User: The target is protein component 4 of RNase P, the enzyme that trims precursor tRNAs. Its sequence is: MREAREAVRFLVQEVYKDPQSGLSELQARLARRMAQKFRLKMPYELRILFCKRCKAYSPPIFGKTIRIRKGRIIFTCLRCGKKYRLFYKDVNRSSADRPSSP

The starting antibody Fv, with heavy (HC) and light (LC) chains each numbered sequentially, is: VH: QVQLVQSGAEVKETGESLNISCKVSGNSFTDDILSWVRQMPGNGLEWMGRIILGYSATNYRPSFQGHVTISADKSTSTAYLQWRSLKASDTAMYYCAREMDHDDDDDDYSASLDIWGQGTMVTVSS VL: EIVMTQSPLTLPVTPGAPASISCRSSQSLVDDDGNNYLDWYLQKPGQSPQLLIYLASNRFSGVPDRFSGSGSGTDFTLKISRVEAEDVGVYYCMQSLEYPDFGQGTRLEIK

The predicted pose of the binder on its target:
């Protein structure tokens, strides 16, 4: 259990170092499978790496567009157009590839 | 305020190419999404595909993949529906429609088509 | 592909009477967020379609309150409390979980 949580955290950190690599997609999918298998709470940083609609690996910037509007962040999946809304107080400093908001 | 203005009716022969357009009049965003919907004579509505205007990112219904091309010119906020070689079965009314933008206080997102163009009638004779 | 089946296909209605249109999907339209991804559209004679109801029950801006949507999962209903002459046209349900699919349409007629 503790080892699985630490492995998921490590994999997610590696993904955000280079989200576009083929290795990073595999690491993100492994992290998700491990979190599901061991019934771990998925951190937002892992959930946003995927699209809920088309299930594609869709990391912020590279697989989703980002728009800041009226105190929220809007993501749009570049593969299927599914939009996601994230309010600032629900975001722990935004994704690794975006500047933090006040 | 926002309107979708489509190009005029087309009368073509089989084998000809065609490009019809849908221009967003008014304010638009780079993440605005336009869909193309076909209505064959005497028939219902059929969703063909969508495009994210500012990124030219497309998503097709599989049955239309490879048969039409959806593209955009972000400088003019215009989407296009293109055929390389028309068939008689392409005779239909073609609508463009915008996916609803939920940028107000509404927390529910949907891919609902809230603004529709006037339609472009395409007639293909053999 | 999600098959969308509407009933009835033709609906003659006396002016001022209520109307009810059914839409059934071949699979659940509920996503992980708990919303039902089902819309209702009206195409009046000679016009483009217009959105009436989104996410099964939300009335689009400017749509009269005599229109209401209900249902969940696979069974959905559009109700018109009192039909007016301007309500004539073809009503379509549409699912938007992935590739949108329309129902075959219900033509509402004044008898």
């Amino acid at each position: 259990m503790r080892e699985a949580r630490e492995a998921v955290r490590f994999l997610v950190q590696e993904v955000y170092k280079d989200p576009q690599s083929g290795l990073s997609e595999l690491q993100a999918r492994l992290a998700r499978r491990m979190a599901q298998k061991f019934r771990l709470k998925m951190p937002y940083e892992l959930r946003i790496l995927f699209c809920k609609r088309c299930k594609a690996y869709s990391p912020p910037i590279f697989g989703k567009t980002i728009r800041i509007r009226k105190g929220r962040i809007i993501f749009t999946c570049l593969r299927c157009g599914k939009k996601y809304r994230l309010f600032y107080k629900d975001v722990n400093r935004s994704s690794a590839d975006r500047p933090s908001s006040p | 305020q926002v309107q979708l203005v489509q190009s005029g009716a087309e009368v073509k022969e089989t084998g000809e190419s065609l490009n019809i357009s849908c221009k967003v009049s008014g304010n638009s965003f780079t993440d605005d999404i336009l869909s193309w919907v076909r209505q064959m004579p005497g028939n219902g509505l059929e969703w063909m595909g969508r495009i994210i205007l500012g990124y030219s990112a497309t998503n097709y219904r599989p049955s239309f993949q490879g048969h039409v091309t959806i593209s955009a010119d972000k400088s003019t906020s215009t989407a296009y529906l293109q055929w390389r070689s028309l068939k008689a079965s392409d005779t239909a009314m073609y609508y463009c429609a915008r996916e609803m933008d939920h940028d107000d206080d509404d927390d529910d997102y949907s891919a609902s088509l809230d603004i529709w163009g006037q339609g472009t009638m395409v007639t293909v004779s053999s | 592909e999600i098959v969308m089946t509407q009933s009835p296909l033709t609906l003659p209605v006396t002016p001022g009477a209520p109307a009810s249109i059914s839409c059934r999907s071949s699979q659940s339209l509920v996503d992980d967020d708990g919303n039902n991804y089902l819309d209702w559209y009206l195409q009046k004679p000679g016009q483009s379609p217009q959105l009436l109801i989104y996410l099964a029950s939300n009335r689009f801006s400017g749509v009269p309150d005599r229109f209401s949507g209900s249902g969940s999962g696979t069974d959905f209903t559009l109700k018109i409390s009192r039909v007016e002459a301007e309500d004539v046209g073809v009503y379509y349900c549409m699912q938007s979980l992935e590739y949108p699919d329309f129902g075959q349409g219900t033509r509402l007629e004044i008898k």

What is the site like?

Advisor: It spans strands and loops rich in arginine and lysine, including target R53, R67, R69, K83 and R85, alongside I74, L78 and C80. All structures and binding outcomes here come from computation, not experiment.

User: The first step changes HC D to E at position 31 and D to W at 101. What happens?

Advisor: It ranks worse than the start. Both CDR aspartates form salt bridges with target R67, and D31 also pairs with K83. The variant has no reliable pose, but lengthening one acid and removing the other may disrupt that pairing.

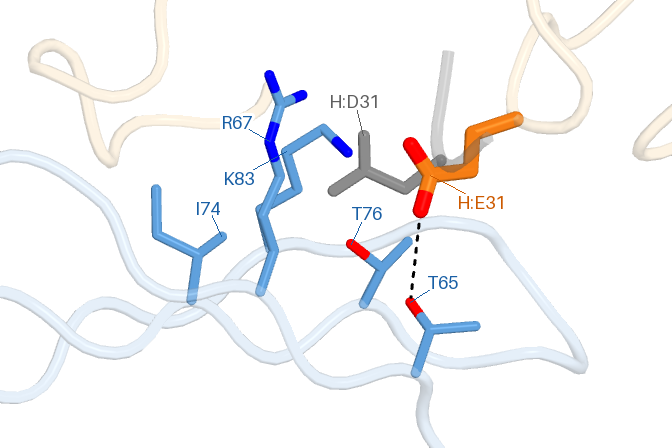
HC D31E near target R67 and K83, with the old side chain gray, the new orange and target residues blue. The close-ups each come from a single predicted structure, whose polar contacts are dashed; some don't hold up in repeat predictions, and the text doesn't count them.

User: What about HC R to K at position 50 with Y to V at 109?

Advisor: Predicted affinity is lower. R50 hydrogen-bonds to the target's C80 backbone, while Y109 rests against K83 and R85. Smaller replacements may not reach, though their placement is uncertain.

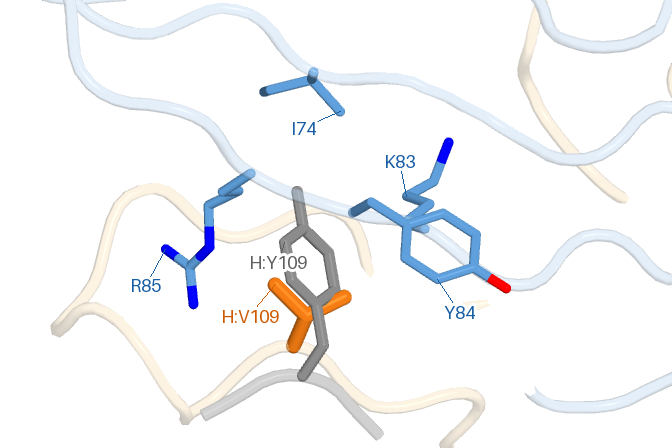
HC Y109V with target K83 and R85.

User: And HC N to L at position 59?

Advisor: This is a poorer predicted binder, without a dependable pose. In CDR-H2, N59 lies against target C80, where a branched hydrocarbon may fit less well than a polar amide.

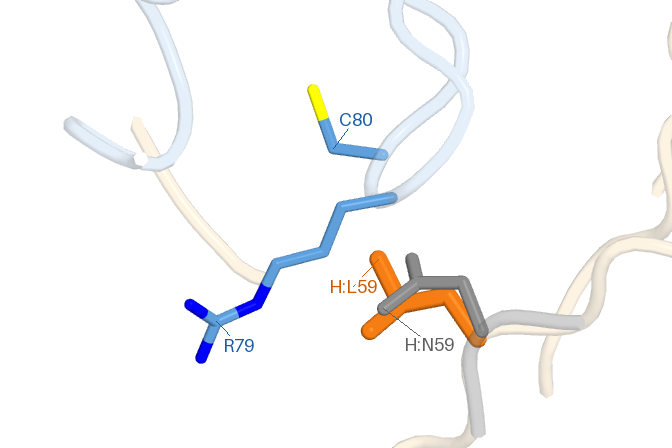
HC N59L with target R79 and C80.

User: Next, HC I to G at position 33 and Y to D at 109?

Advisor: The modelled interface deteriorates, and the pose is unresolved. I33 covers target G81, and Y109 lies along basic side chains. Both mutations remove packing surface, which the added charge may not repay.

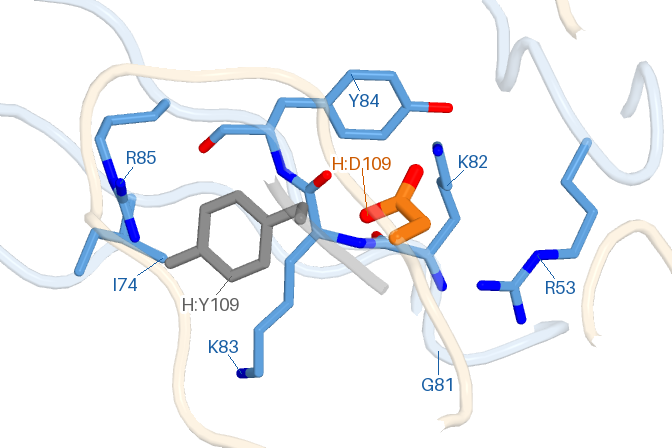
HC Y109D, overlaid on the earlier pose, near target K83 and R85.

User: HC T to W at position 58, plus N to D at 59?

Advisor: It ranks worse. T58 only grazes target R79, and N59 meets C80. With no trustworthy pose, neither the added bulk nor the charge can be singled out.

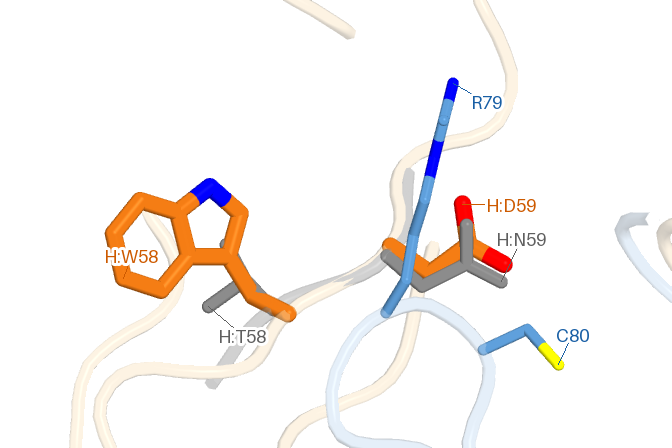
HC T58W and N59D, overlaid on the earlier pose, near target R79 and C80.

User: Take HC I to L at position 52, with LC D to P at 33 and L to I at 97.

Advisor: That is predicted to bind worse, in an uncertain orientation. HC I52 sits against target L78, LC L97 skims R53, and LC D33 has no consistent partner. These contacts do not reveal the cause.

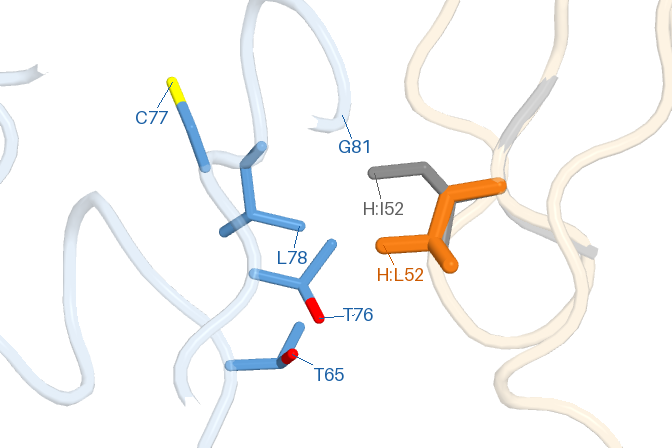
HC I52L, overlaid on the earlier pose, near target L78 and G81.

User: How about HC D to R at position 103?

Advisor: Predicted affinity is lower. This CDR-H3 aspartate pairs with target R69 and makes a backbone hydrogen bond with R72. The variant cannot be placed reliably, but reversing the charge plausibly causes repulsion.

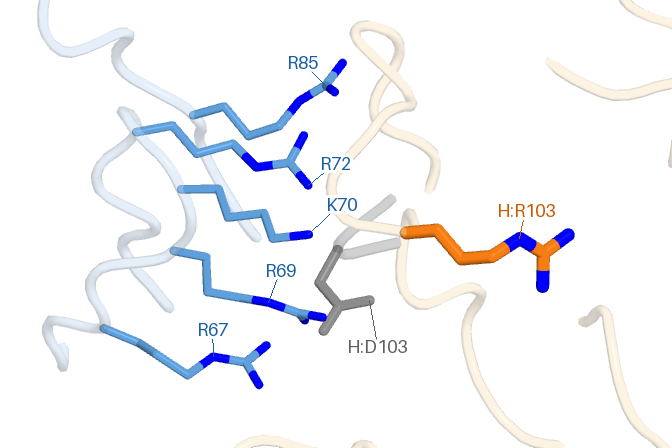
HC D103R with target R69 and R72.

User: HC R to F at position 50, and D to Q at 104?

Advisor: The pair ranks worse and yields no clear pose. Phenylalanine cannot supply R50's hydrogen bond, nor glutamine D104's salt bridge to target K70. Either loss could matter.

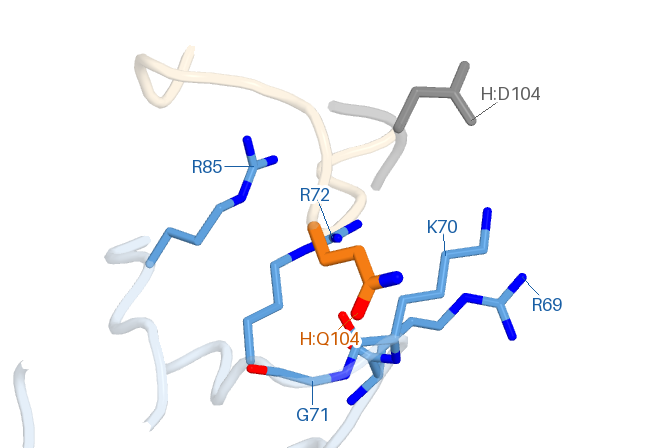
HC D104Q, overlaid on the earlier pose, near target K70 and R72.

User: HC I to V at position 33, with LC D to F at 31?

Advisor: It is a poorer predicted binder, so the start remains the current lead. Valine trims the side chain over target G81, while LC D31 has no steady partner. The new pose is too uncertain to explain the result.

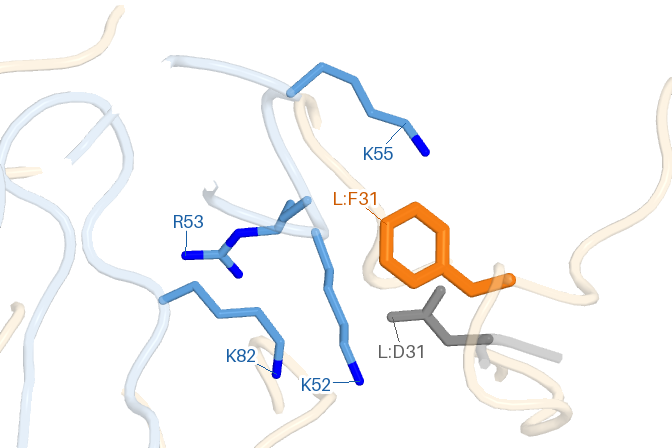
LC D31F near target K52, R53 and K55.

User: What about HC D to N at position 106 and LC E to L at 98?

Advisor: The modelled interface improves, making this the current lead. HC N106 keeps the backbone hydrogen bond to target R85. LC E98 in CDR-L3 brushes R53, whereas leucine finds no stable contact here. Neither observation explains the gain.

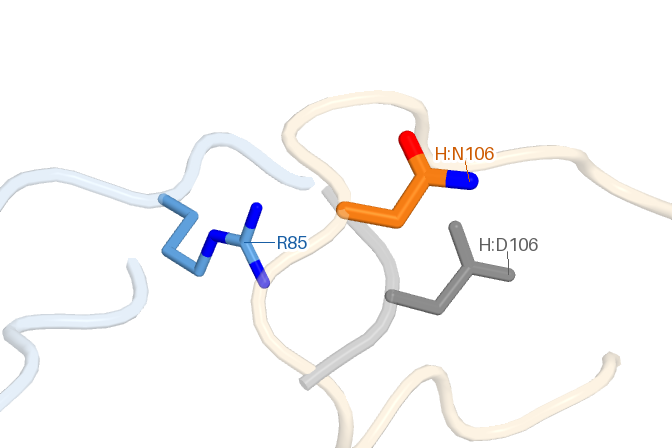
HC D106N with target R85.

User: Now HC H to Y at position 102?

Advisor: Predicted affinity is higher, and the mutation is kept. In the current lead, histidine scarcely reaches target R72. Tyrosine nestles against I74, K83, Y84 and R85, its larger ring probably covering nonpolar surface, including the basic residues' hydrocarbon stems. HC D101 also gains packing with K83, while HC Y109 loses its packing with R85.

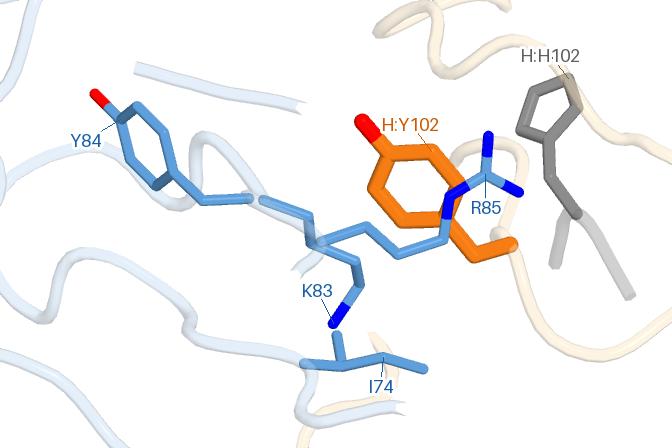
HC H102Y with target I74, K83, Y84 and R85.

User: And HC D to E at position 103?

Advisor: It ranks far worse. D103 now only grazes target R69 and R72. Glutamate forms a salt bridge with R69, but HC Y102 loses I74 and K83, and HC D101 loses its K83 packing. The longer acid seems to gain its partner by displacing the loop.

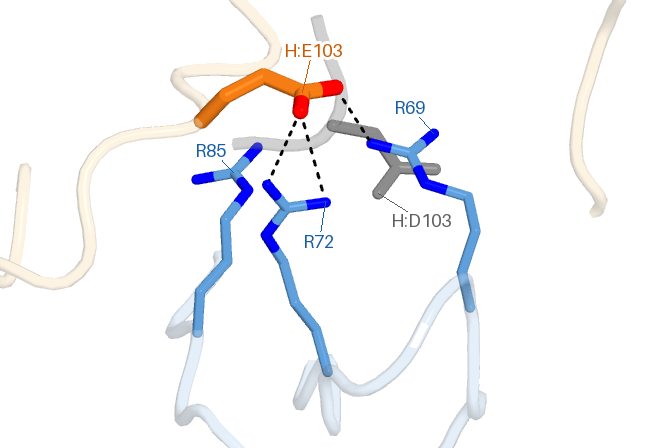
HC D103E near target R69 and R72, with the earlier binder overlaid on the new pose.

User: HC Y to N at position 109, together with LC Y to N at 37?

Advisor: The ranking is about level, so neither is kept. HC 109 goes from packing against target K83 to skimming K82 and K83, and LC 37 loses its faint K82 contact. New salt bridges, HC E99 to R53 and LC D33 to K52, may compensate.

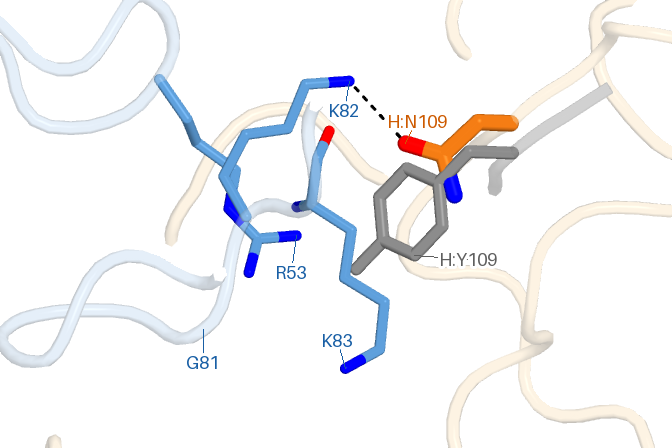
HC Y109N near target K82 and K83.

User: What does HC I to V at position 33 do alone?

Advisor: Predicted affinity is essentially unchanged, and the current lead stays. Valine still covers target G81. HC E99 gains a salt bridge to R53 while HC R50 loses its hydrogen bond to C80, possibly an even trade.

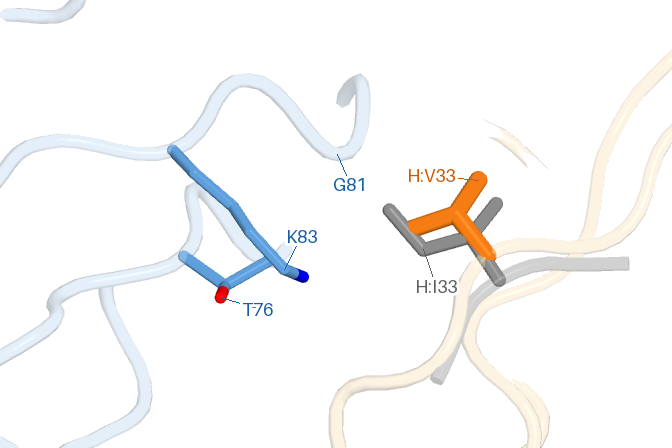
HC I33V with target T76, G81 and K83.

User: And HC I to V at position 33, with HC F to W at 29 and LC S to N at 96?

Advisor: This ranks better, and all three carry forward. In CDR-H1, F29 lies against target R67, while the broader tryptophan spans R67 and R69, as suits an aromatic beside arginines. HC D31 gains packing with T76, and HC Y109 hydrogen-bonds to the K83 backbone. V33 stays on G81, with the same trade as before, and LC 96 still just brushes R53. Tryptophan is a plausible contributor, but it is not isolated.

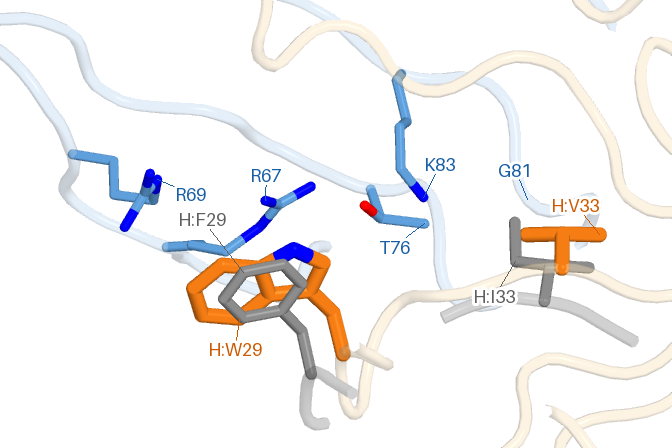
HC F29W and I33V with target R67, R69 and G81.

User: LC Y to Q at position 37?

Advisor: The variant is predicted to bind better and becomes the current lead. Tyrosine hardly touches target K82, and glutamine has no steady partner, but LC D33 now packs and forms a salt bridge with K52. Removing the ring may let CDR-L1 settle closer. That bridge also appears with asparagine here, though without a net gain when paired with HC Y109N.

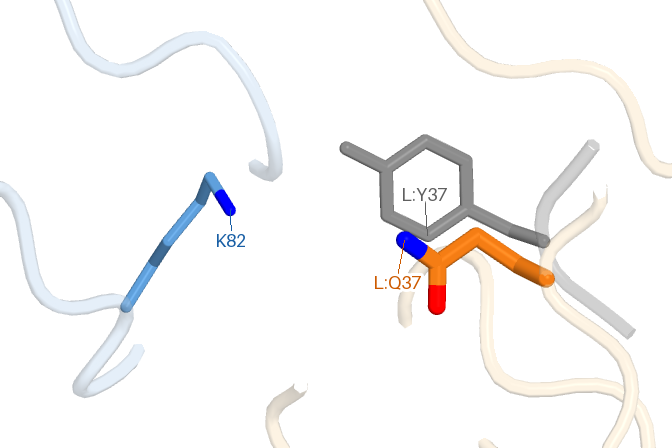
LC Y37Q with target K82.

User: What about HC R to Y at position 50, Y to W at 55 and A to I at 57?

Advisor: Predicted affinity is far lower, so all are dropped. R50 sits near the like-charged target R53, Y55 packs against T65 and L78, and A57 meets L78. Larger residues may crowd that patch, but no credible pose confirms it.

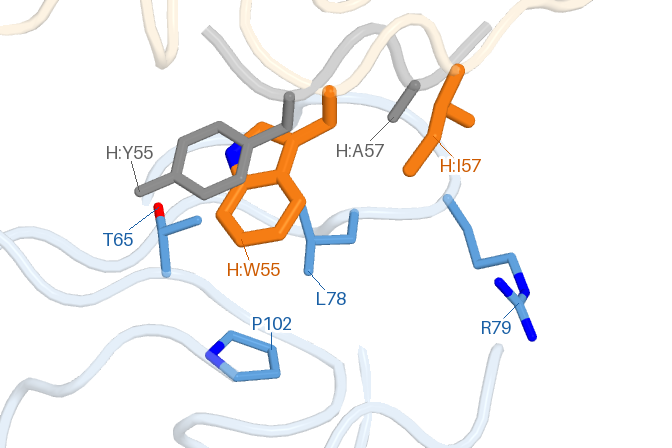
HC Y55W and A57I near target T65 and L78.

User: Which design is best overall, and what does this target want?

Advisor: The design that adds LC Y37Q, which ranks far better than the start and has a confidently predicted interface: VH: QVQLVQSGAEVKETGESLNISCKVSGNSWTDDVLSWVRQMPGNGLEWMGRIILGYSATNYRPSFQGHVTISADKSTSTAYLQWRSLKASDTAMYYCAREMDYDDDNDDYSASLDIWGQGTMVTVSS VL: EIVMTQSPLTLPVTPGAPASISCRSSQSLVDDDGNNQLDWYLQKPGQSPQLLIYLASNRFSGVPDRFSGSGSGTDFTLKISRVEAEDVGVYYCMQNLLYPDFGQGTRLEIK

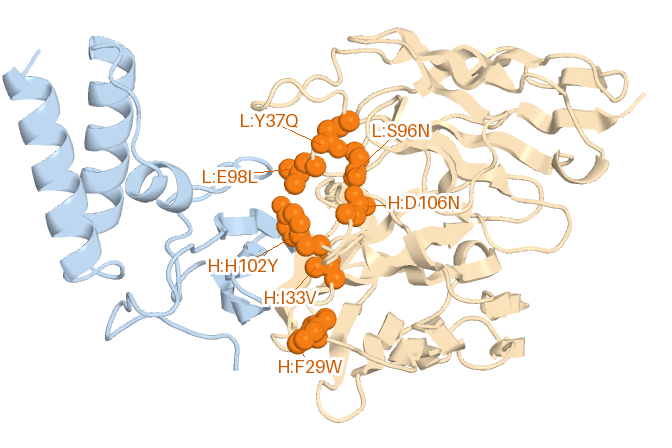
The final complex, with the target pale blue, the binder pale orange and side chains differing from the start as orange spheres.

It carries HC F29W, I33V, H102Y and D106N, and LC Y37Q, S96N and E98L.

The predictions favor acids facing the target's positive charges: HC D31 and D101 at R67, D104 at R69 and K70, D107 at R85 and E99 at R53, plus LC D32 at K55 and D33 at K52. They also favor aromatics along basic side chains, most clearly HC Y102, with W29 and Y109 in similar roles.

Close packing completes the modelled interface: HC I52, Y55 and A57 around target L78, V33 over G81, N59 against C80, and LC L98, which ends up against R53 and C54. At LC 37, glutamine is preferred to tyrosine.

The predictions disfavor arginine or glutamate at HC 103, leucine at HC 59 and, on evidence from combined mutations only, added bulk in CDR-H2. Even a new salt bridge can accompany lower predicted affinity when neighbouring packing is lost.